Mutating a minibinder against a calcineurin-like phosphoesterase domain-containing protein

The target was a calcineurin-like phosphoesterase domain-containing protein from a Marinimicrobia bacterium.

Target sequence, possibly a single domain: MDLPIYFISDIHLMLKRGESELKRQDILFKFLNHVKKTGGTLIINGDLFDFYFEYKDVIPKVFVPFYHEILNLRSSGVKVHYVLGNHDFWVQDFITETLFDKTYFTDTTLKLMGKNFMLLTEMGIYPGIVDTDF

Starting binder sequence: QEVELTDDDSEAAAMTRALLPILSDGATVRVRRYTYPDGDLRITETEFTVTTDDGDRFYVLVIRARPQ

Predicted starting complex, target first:
């Protein structure tokens, strides 16, 4: 896993794009551009969408600016991972296979410079002996 | 109050200077440093808590690590 590692949580992208939501997305997109400049890994730790749905050939078009920024970030060499939240039941293959490099449901082990860390559904990671005993 | 940035904290200071203007309006910064339990790796965590105009919060956490 490439350094630095960025975690971001509680984004809650909204279908309704009022002035407050557009200002929040401007902050988010400027942050993503910073990550692009530094390189590394981005982990989105749940609750990315306030409301999301998809079908086989249909995704919410309102999030196209966000999809664009994530795909640009990945094209620059940054790995983008998503930890699914409890409200992400309607996620399908666009999220799990197309938009992000990797998705997790919850409680996963990450390797950073050969060391194991536990990623919890809350913000952050724990150093620890999660996988070394297996 | 959060961490005072010194020359020894140059990476955390650089990260804060780069991100705080982007995240600012209500962002707070906390820096933590610790060593992995086996002693081989020093971890620096820089946490930004961002409060948006509608009073909601989101979090950015930056992790760097180096051998020791």

All structures and binding effects described here were predicted by computation, and none was measured.

Step 1. After Y59K, predicted affinity for the target was far lower. In the binder's third strand, lysine kept the backbone hydrogen bond to target Ser9 but lost the tyrosine's packing against target Asp10. Binder Ile22 also left target Phe31, and binder Tyr36 left target Asn116, so the cause may have lain beyond the mutated site. The starting design was retained.

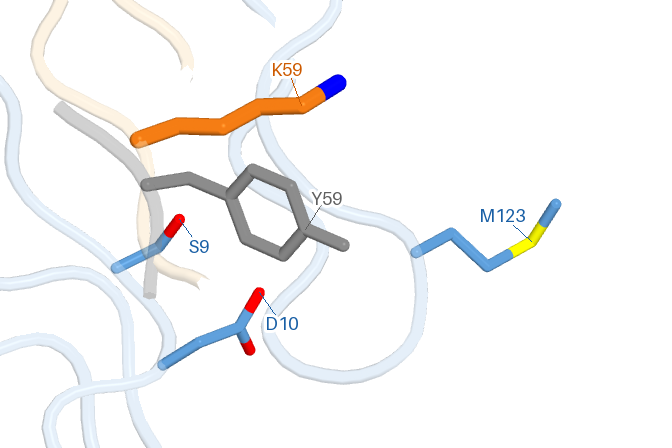
Y59K beside target Ser9, Asp10 and Met123, with the old side chain gray, the new one orange and target residues blue. Each close-up shows one of several predicted models, with close polar atoms joined by dashes; the text counts only contacts that most of the models share.

Step 2. Predicted affinity for the T52F variant went up. Threonine in the binder's second strand had rested against target Arg24, whereas phenylalanine also reached Ile27. Binder Phe58 gained target Ile11, Arg24 and Leu28 while leaving Ile8. Better coverage of this largely nonpolar patch probably outweighed the loss of binder Asp53's salt bridge to target Lys23 and binder Tyr59's contact with target Asp10. T52F was carried forward.

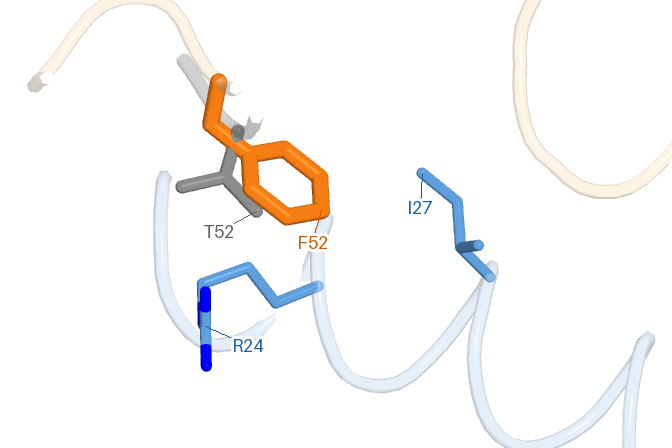
T52F with target Arg24 and Ile27.

Step 3. As for P67N, the variant was predicted to bind about as tightly as the best design so far. Proline in the binder's third strand had lain against target Met113, which asparagine only grazed. That contact apparently contributed little, and the mutation was not kept.

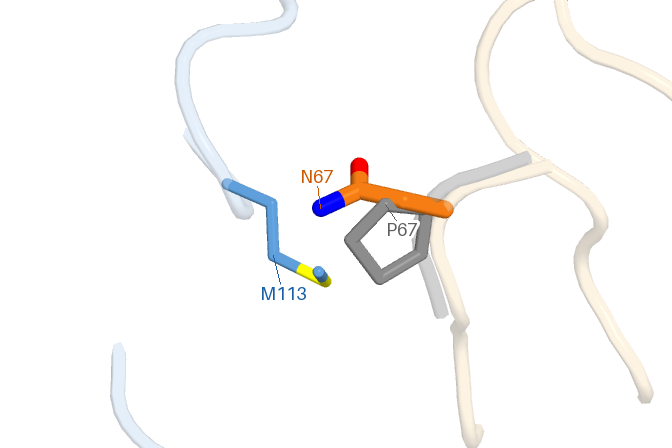
P67N with target Met113.

Step 4. The computed outcome of P37L for engagement of the target was essentially no change. Proline in the binder's first strand had only brushed target Pro127, Ile129 and Val130, and leucine found no lasting partner. Elsewhere, binder Tyr36 lost its hydrogen bond to target Asn116 and binder Asp25 gained a salt bridge to target Lys30, without evident net effect. Proline stayed.

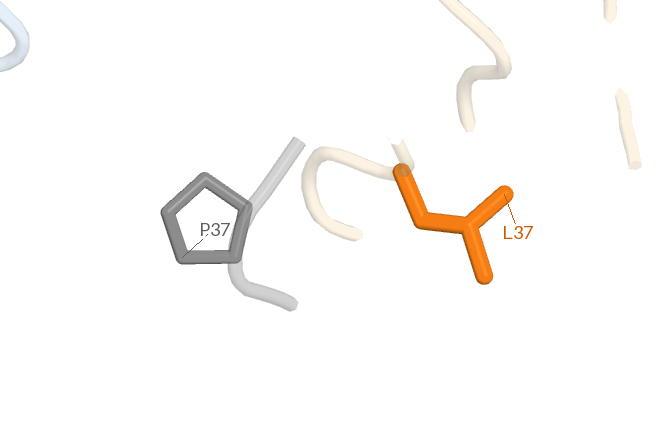
P37L, with the old binder laid onto the new pose and no target residue near enough to draw.

Step 5. With I22S adopted, the target was expected to be held far more weakly. Isoleucine in the binder's helix had nestled against target Lys30, Phe31 and His34. Serine instead hydrogen-bonded to target Asp26 and Lys30 and touched Ile27, and the binder shifted on the target. The new polar contacts probably could not replace a branched nonpolar side chain between the helices. The mutation was dropped.

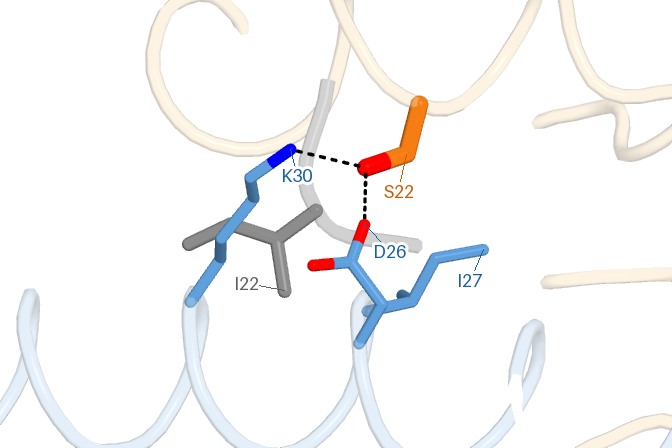
I22S with target Asp26, Ile27 and Lys30, the old binder laid onto the new pose.

Step 6. Modelled affinity following Y36L turned out lower. Tyrosine in the binder's first strand had contacted target Lys115, Asn116, Phe117 and Pro127 and hydrogen-bonded to the Asn116 backbone. Leucine reached only target Met113, and binder Ile43 lost target Phe117. In this pose, the broad ring seemed to span a surface that leucine could not. Tyrosine was retained.

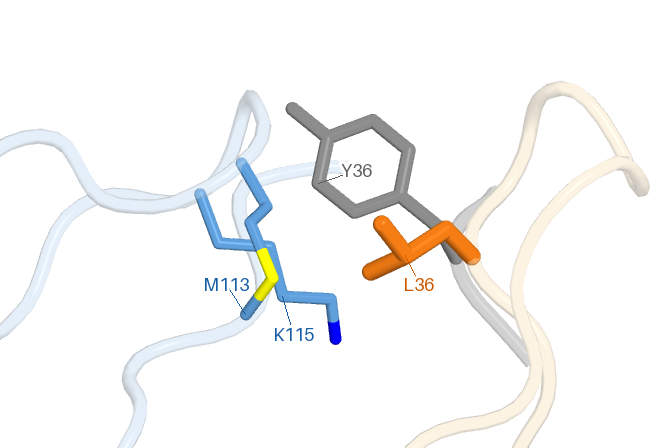
Y36L with target Met113 and Lys115, the old binder laid onto the new pose.

Step 7. After I63F, predicted affinity was about the same. Both side chains, in the binder's third strand, touched target Phe7, and the backbone hydrogen bond to target Ile5 survived. Phenylalanine traded target Ile125 for packing against Leu3, Ile5, Leu112 and Phe117, while binder Phe58 left target Arg24. The pocket apparently accepted extra bulk without rewarding it, and isoleucine stayed.

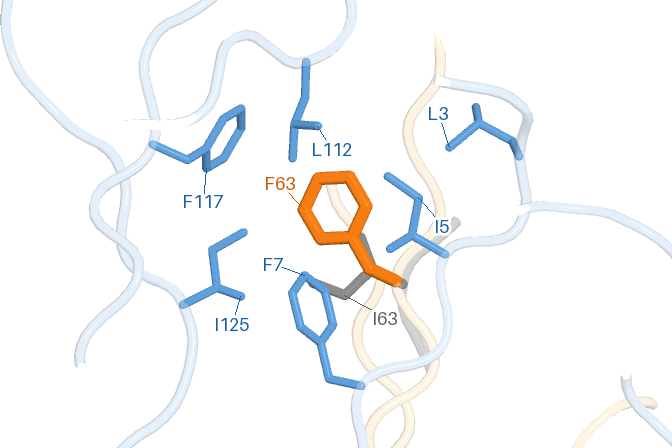
I63F with target Leu3, Ile5, Phe7, Leu112, Phe117 and Ile125.

Step 8. Predicted affinity for the L41R variant stayed roughly level. Leucine in the binder's second strand had leaned on target Met113 and Lys115, whereas arginine made no persistent contact. Binder Asp38 picked up target Met113, which may have offset part of the loss. The mutation was not kept.

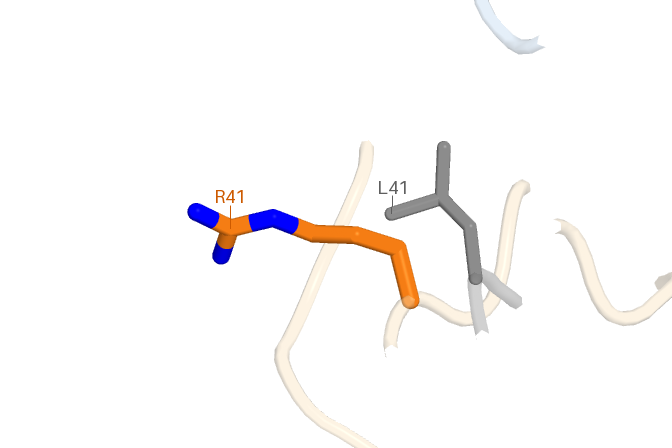
L41R, with the old binder laid onto the new pose and no target residue near enough to draw.

Step 9. As for V60I, the variant was predicted to bind the target more tightly. Isoleucine in the binder's third strand met the same target residues as valine, Ile8 and Phe31, while binder Ile22 came away from Phe31. No new partner explained the gain, though the extra carbon may have filled this hydrophobic space more snugly. V60I joined T52F in the best design so far.

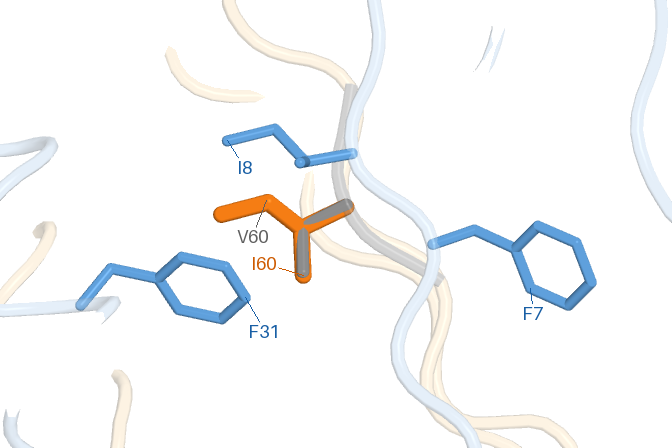
V60I with target Phe7, Ile8 and Phe31.

Step 10. The computed outcome of I60A for engagement of the target was a loss. Alanine still touched target Phe31 but fell short of Ile8, and neighbouring binder Phe58 gained target Phe31 while giving up Asp10, Ile11 and Arg24. Alanine and valine had now both fared worse than isoleucine, suggesting that this site needed nonpolar volume. Isoleucine was retained.

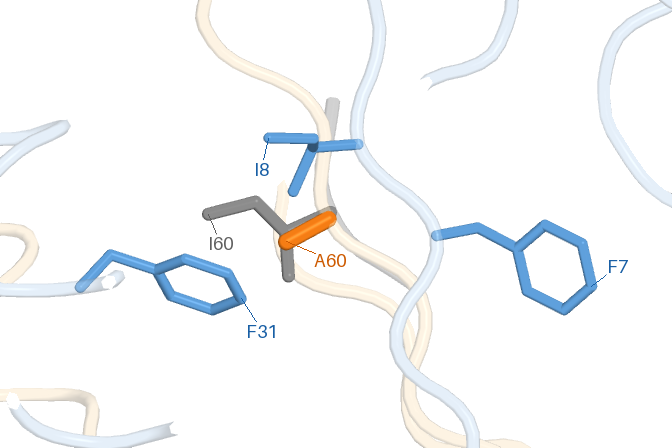
I60A with target Phe7, Ile8 and Phe31.

Step 11. With A65D adopted, the target was expected to be held more weakly. Alanine in the binder's third strand had skimmed target Leu3, Leu112 and Met113, and aspartate pressed against Leu3. Placing a charge among these nonpolar side chains was probably unfavorable. Binder Tyr36 also lost contacts with target Lys115, Asn116 and Phe117, so the cause was not isolated. Alanine stayed.

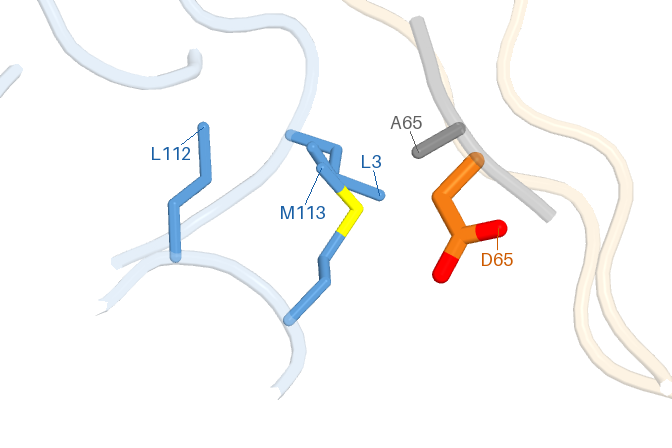
A65D with target Leu3, Leu112 and Met113.

Step 12. Modelled affinity following I22V turned out essentially unchanged. By now this residue of the binder's helix rested only on target Lys30, and valine preserved that contact. Unlike serine, it remained branched and nonpolar, which plausibly suited the hydrocarbon stretch of the lysine. The mutation was not kept.

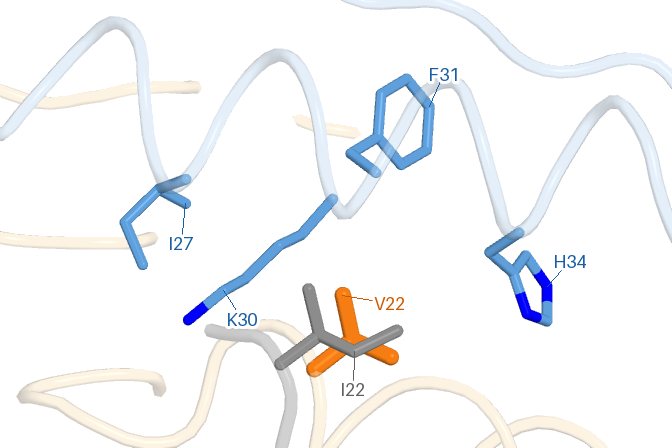
I22V with target Ile27, Lys30, Phe31 and His34.

Step 13. After Y34R and D56S together, predicted affinity was higher. In the binder's first strand, Tyr34 had touched target Pro127, while arginine had no stable partner. In its third strand, Ser56 replaced the aspartate's salt bridge to target Arg24 with a hydrogen bond. The pose shifted: binder Asp25 formed a salt bridge with target Lys30, binder Tyr59 regained target Asp10, and binder Tyr36 released target Lys115, Asn116 and Phe117. These exchanges did not clearly explain the gain, and neither mutation could be credited alone. Both were carried forward.

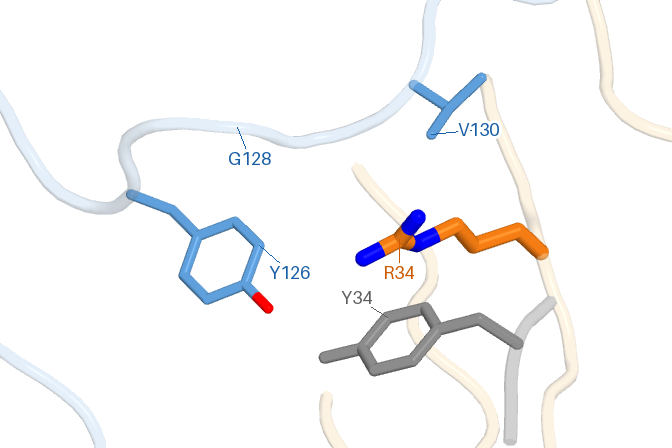
Y34R with target Tyr126, Gly128 and Val130, the old binder laid onto the new pose.

Step 14. Predicted affinity for the variant carrying R32E and F52K went down sharply. Position 32, in the binder's first strand, had no regular contact with the target before or after. Binder Lys52 lost the phenylalanine's contact with target Ile27 and put a positive charge beside target Arg24, which binder Phe58 no longer touched. Repulsion and lost packing were the likelier cause, although an effect of R32E could not be excluded. Both were dropped.

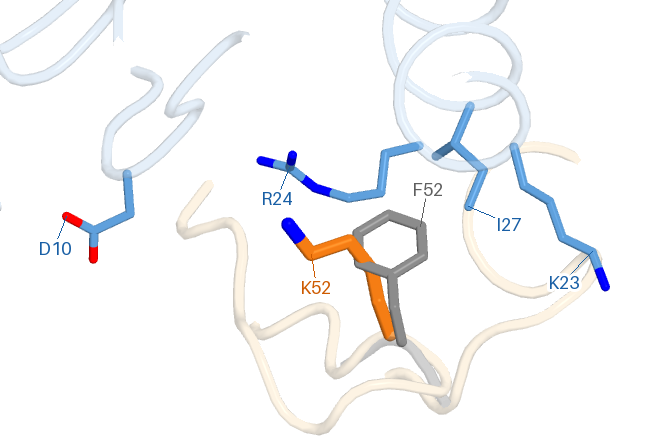
F52K with target Asp10, Lys23, Arg24 and Ile27.

Step 15. As for I63V, the variant was predicted to bind much like the best design so far. Valine kept the backbone hydrogen bond to target Ile5 and the contact with Phe7, and also met target Phe117. Taken with I63F, this suggested that nonpolar side chains of quite different sizes served equally here. Isoleucine stayed.

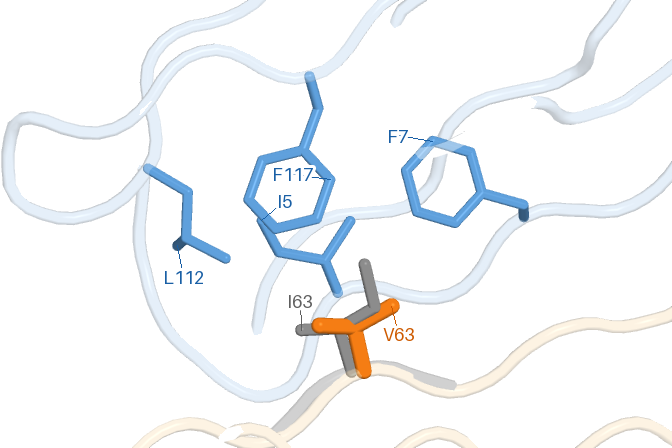
I63V with target Ile5, Phe7, Leu112 and Phe117.

Step 16. The computed outcome of Y59K, now made on the best design so far, was no appreciable change in engagement. As in step 1, lysine kept the backbone bond to target Ser9 and lost the packing against target Asp10. That local loss therefore could not alone explain the earlier steep drop, and the intervening mutations may have made the interface less dependent on tyrosine. The mutation was not kept.

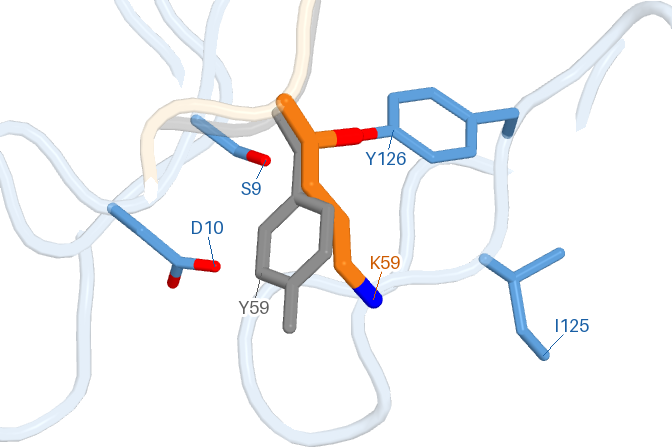
Y59K with target Ser9, Asp10, Ile125 and Tyr126.

Step 17. With I22V adopted on the design carrying Y34R and D56S, the target was expected to be held about equally tightly. Valine again maintained the contact with target Lys30. The salt bridge from binder Asp38 to target Lys115 disappeared without apparent cost, suggesting that it was dispensable. Isoleucine was retained.

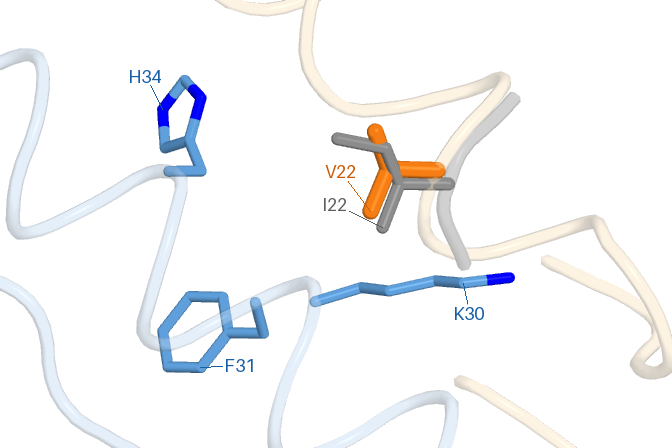
I22V with target Lys30, Phe31 and His34.

Step 18. Modelled affinity following Y36S turned out about the same. Binder Tyr36 had disengaged from the target in step 13, and serine made no lasting contact either. This probably explained the contrast with Y36L, which had removed the ring while it was still part of the interface. Tyrosine stayed.

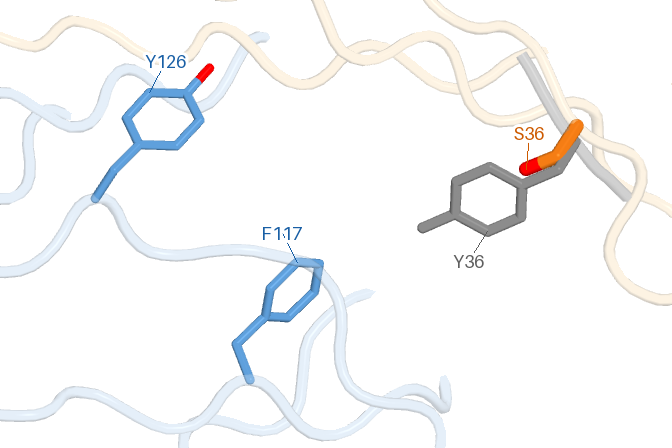
Y36S with target Phe117 and Tyr126.

Step 19. After E47L, predicted affinity was much the same. Glutamate in the binder's second strand had hardly reached target Ile129, whereas leucine settled against both Ile129 and Phe134. Target Lys115 regained binder Tyr36 but lost its salt bridge to binder Asp38. The added nonpolar contact near the target's C-terminus apparently brought no net benefit, and the mutation was not kept.

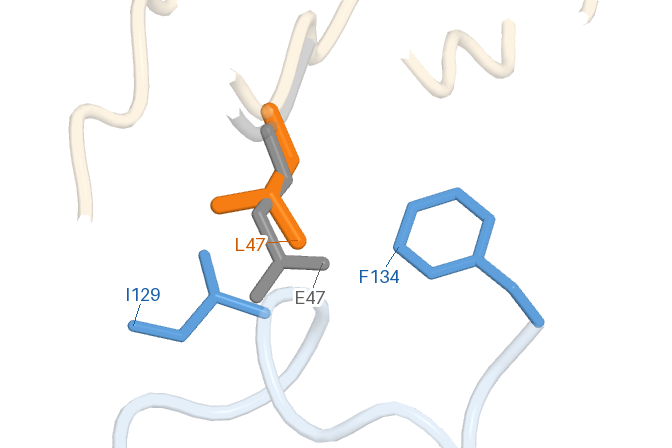
E47L with target Ile129 and Phe134.

The best design overall came from step 13 and carried Y34R, T52F, D56S and V60I. It was predicted to bind far better than the starting design, and its interface was modelled with confidence.

Final binder sequence: QEVELTDDDSEAAAMTRALLPILSDGATVRVRRRTYPDGDLRITETEFTVTFDDGSRFYILVIRARPQ

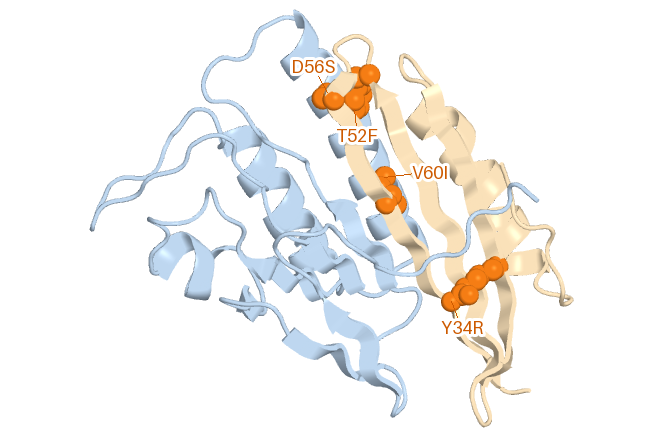
The whole final complex, with the target pale blue, the binder pale orange and the side chains that differ from the start as orange spheres.

The predictions favored a binder whose third strand paired with the target's strand, through backbone hydrogen bonds from binder positions 59, 61 and 63 to target Ser9, Phe7 and Ile5. Beside that pairing, they favored ample nonpolar side chains: isoleucine at binder position 60 against target Ile8 and Phe31, and phenylalanine at binder position 52 against target Arg24 and Ile27. Binder position 22 did best with a branched nonpolar residue, either isoleucine or valine, while position 63 accepted valine, isoleucine or phenylalanine. Binder Leu19, Leu23, Phe58, Leu61 and Val62 also lined the final interface, but were never varied. Binder Arg34 and Ser56 were favored as a pair, for reasons that remained unclear.

The predictions argued against alanine at binder position 60, serine at 22, aspartate at 65 and probably a positive charge at 52 next to target Arg24. Extra nonpolar contact from binder positions 47 and 63 earned nothing. Replacing binder Tyr36 or Tyr59 was costly in early designs and tolerated in the final one, so the predictions favored judging those positions afresh whenever the pose or the surrounding sequence changed.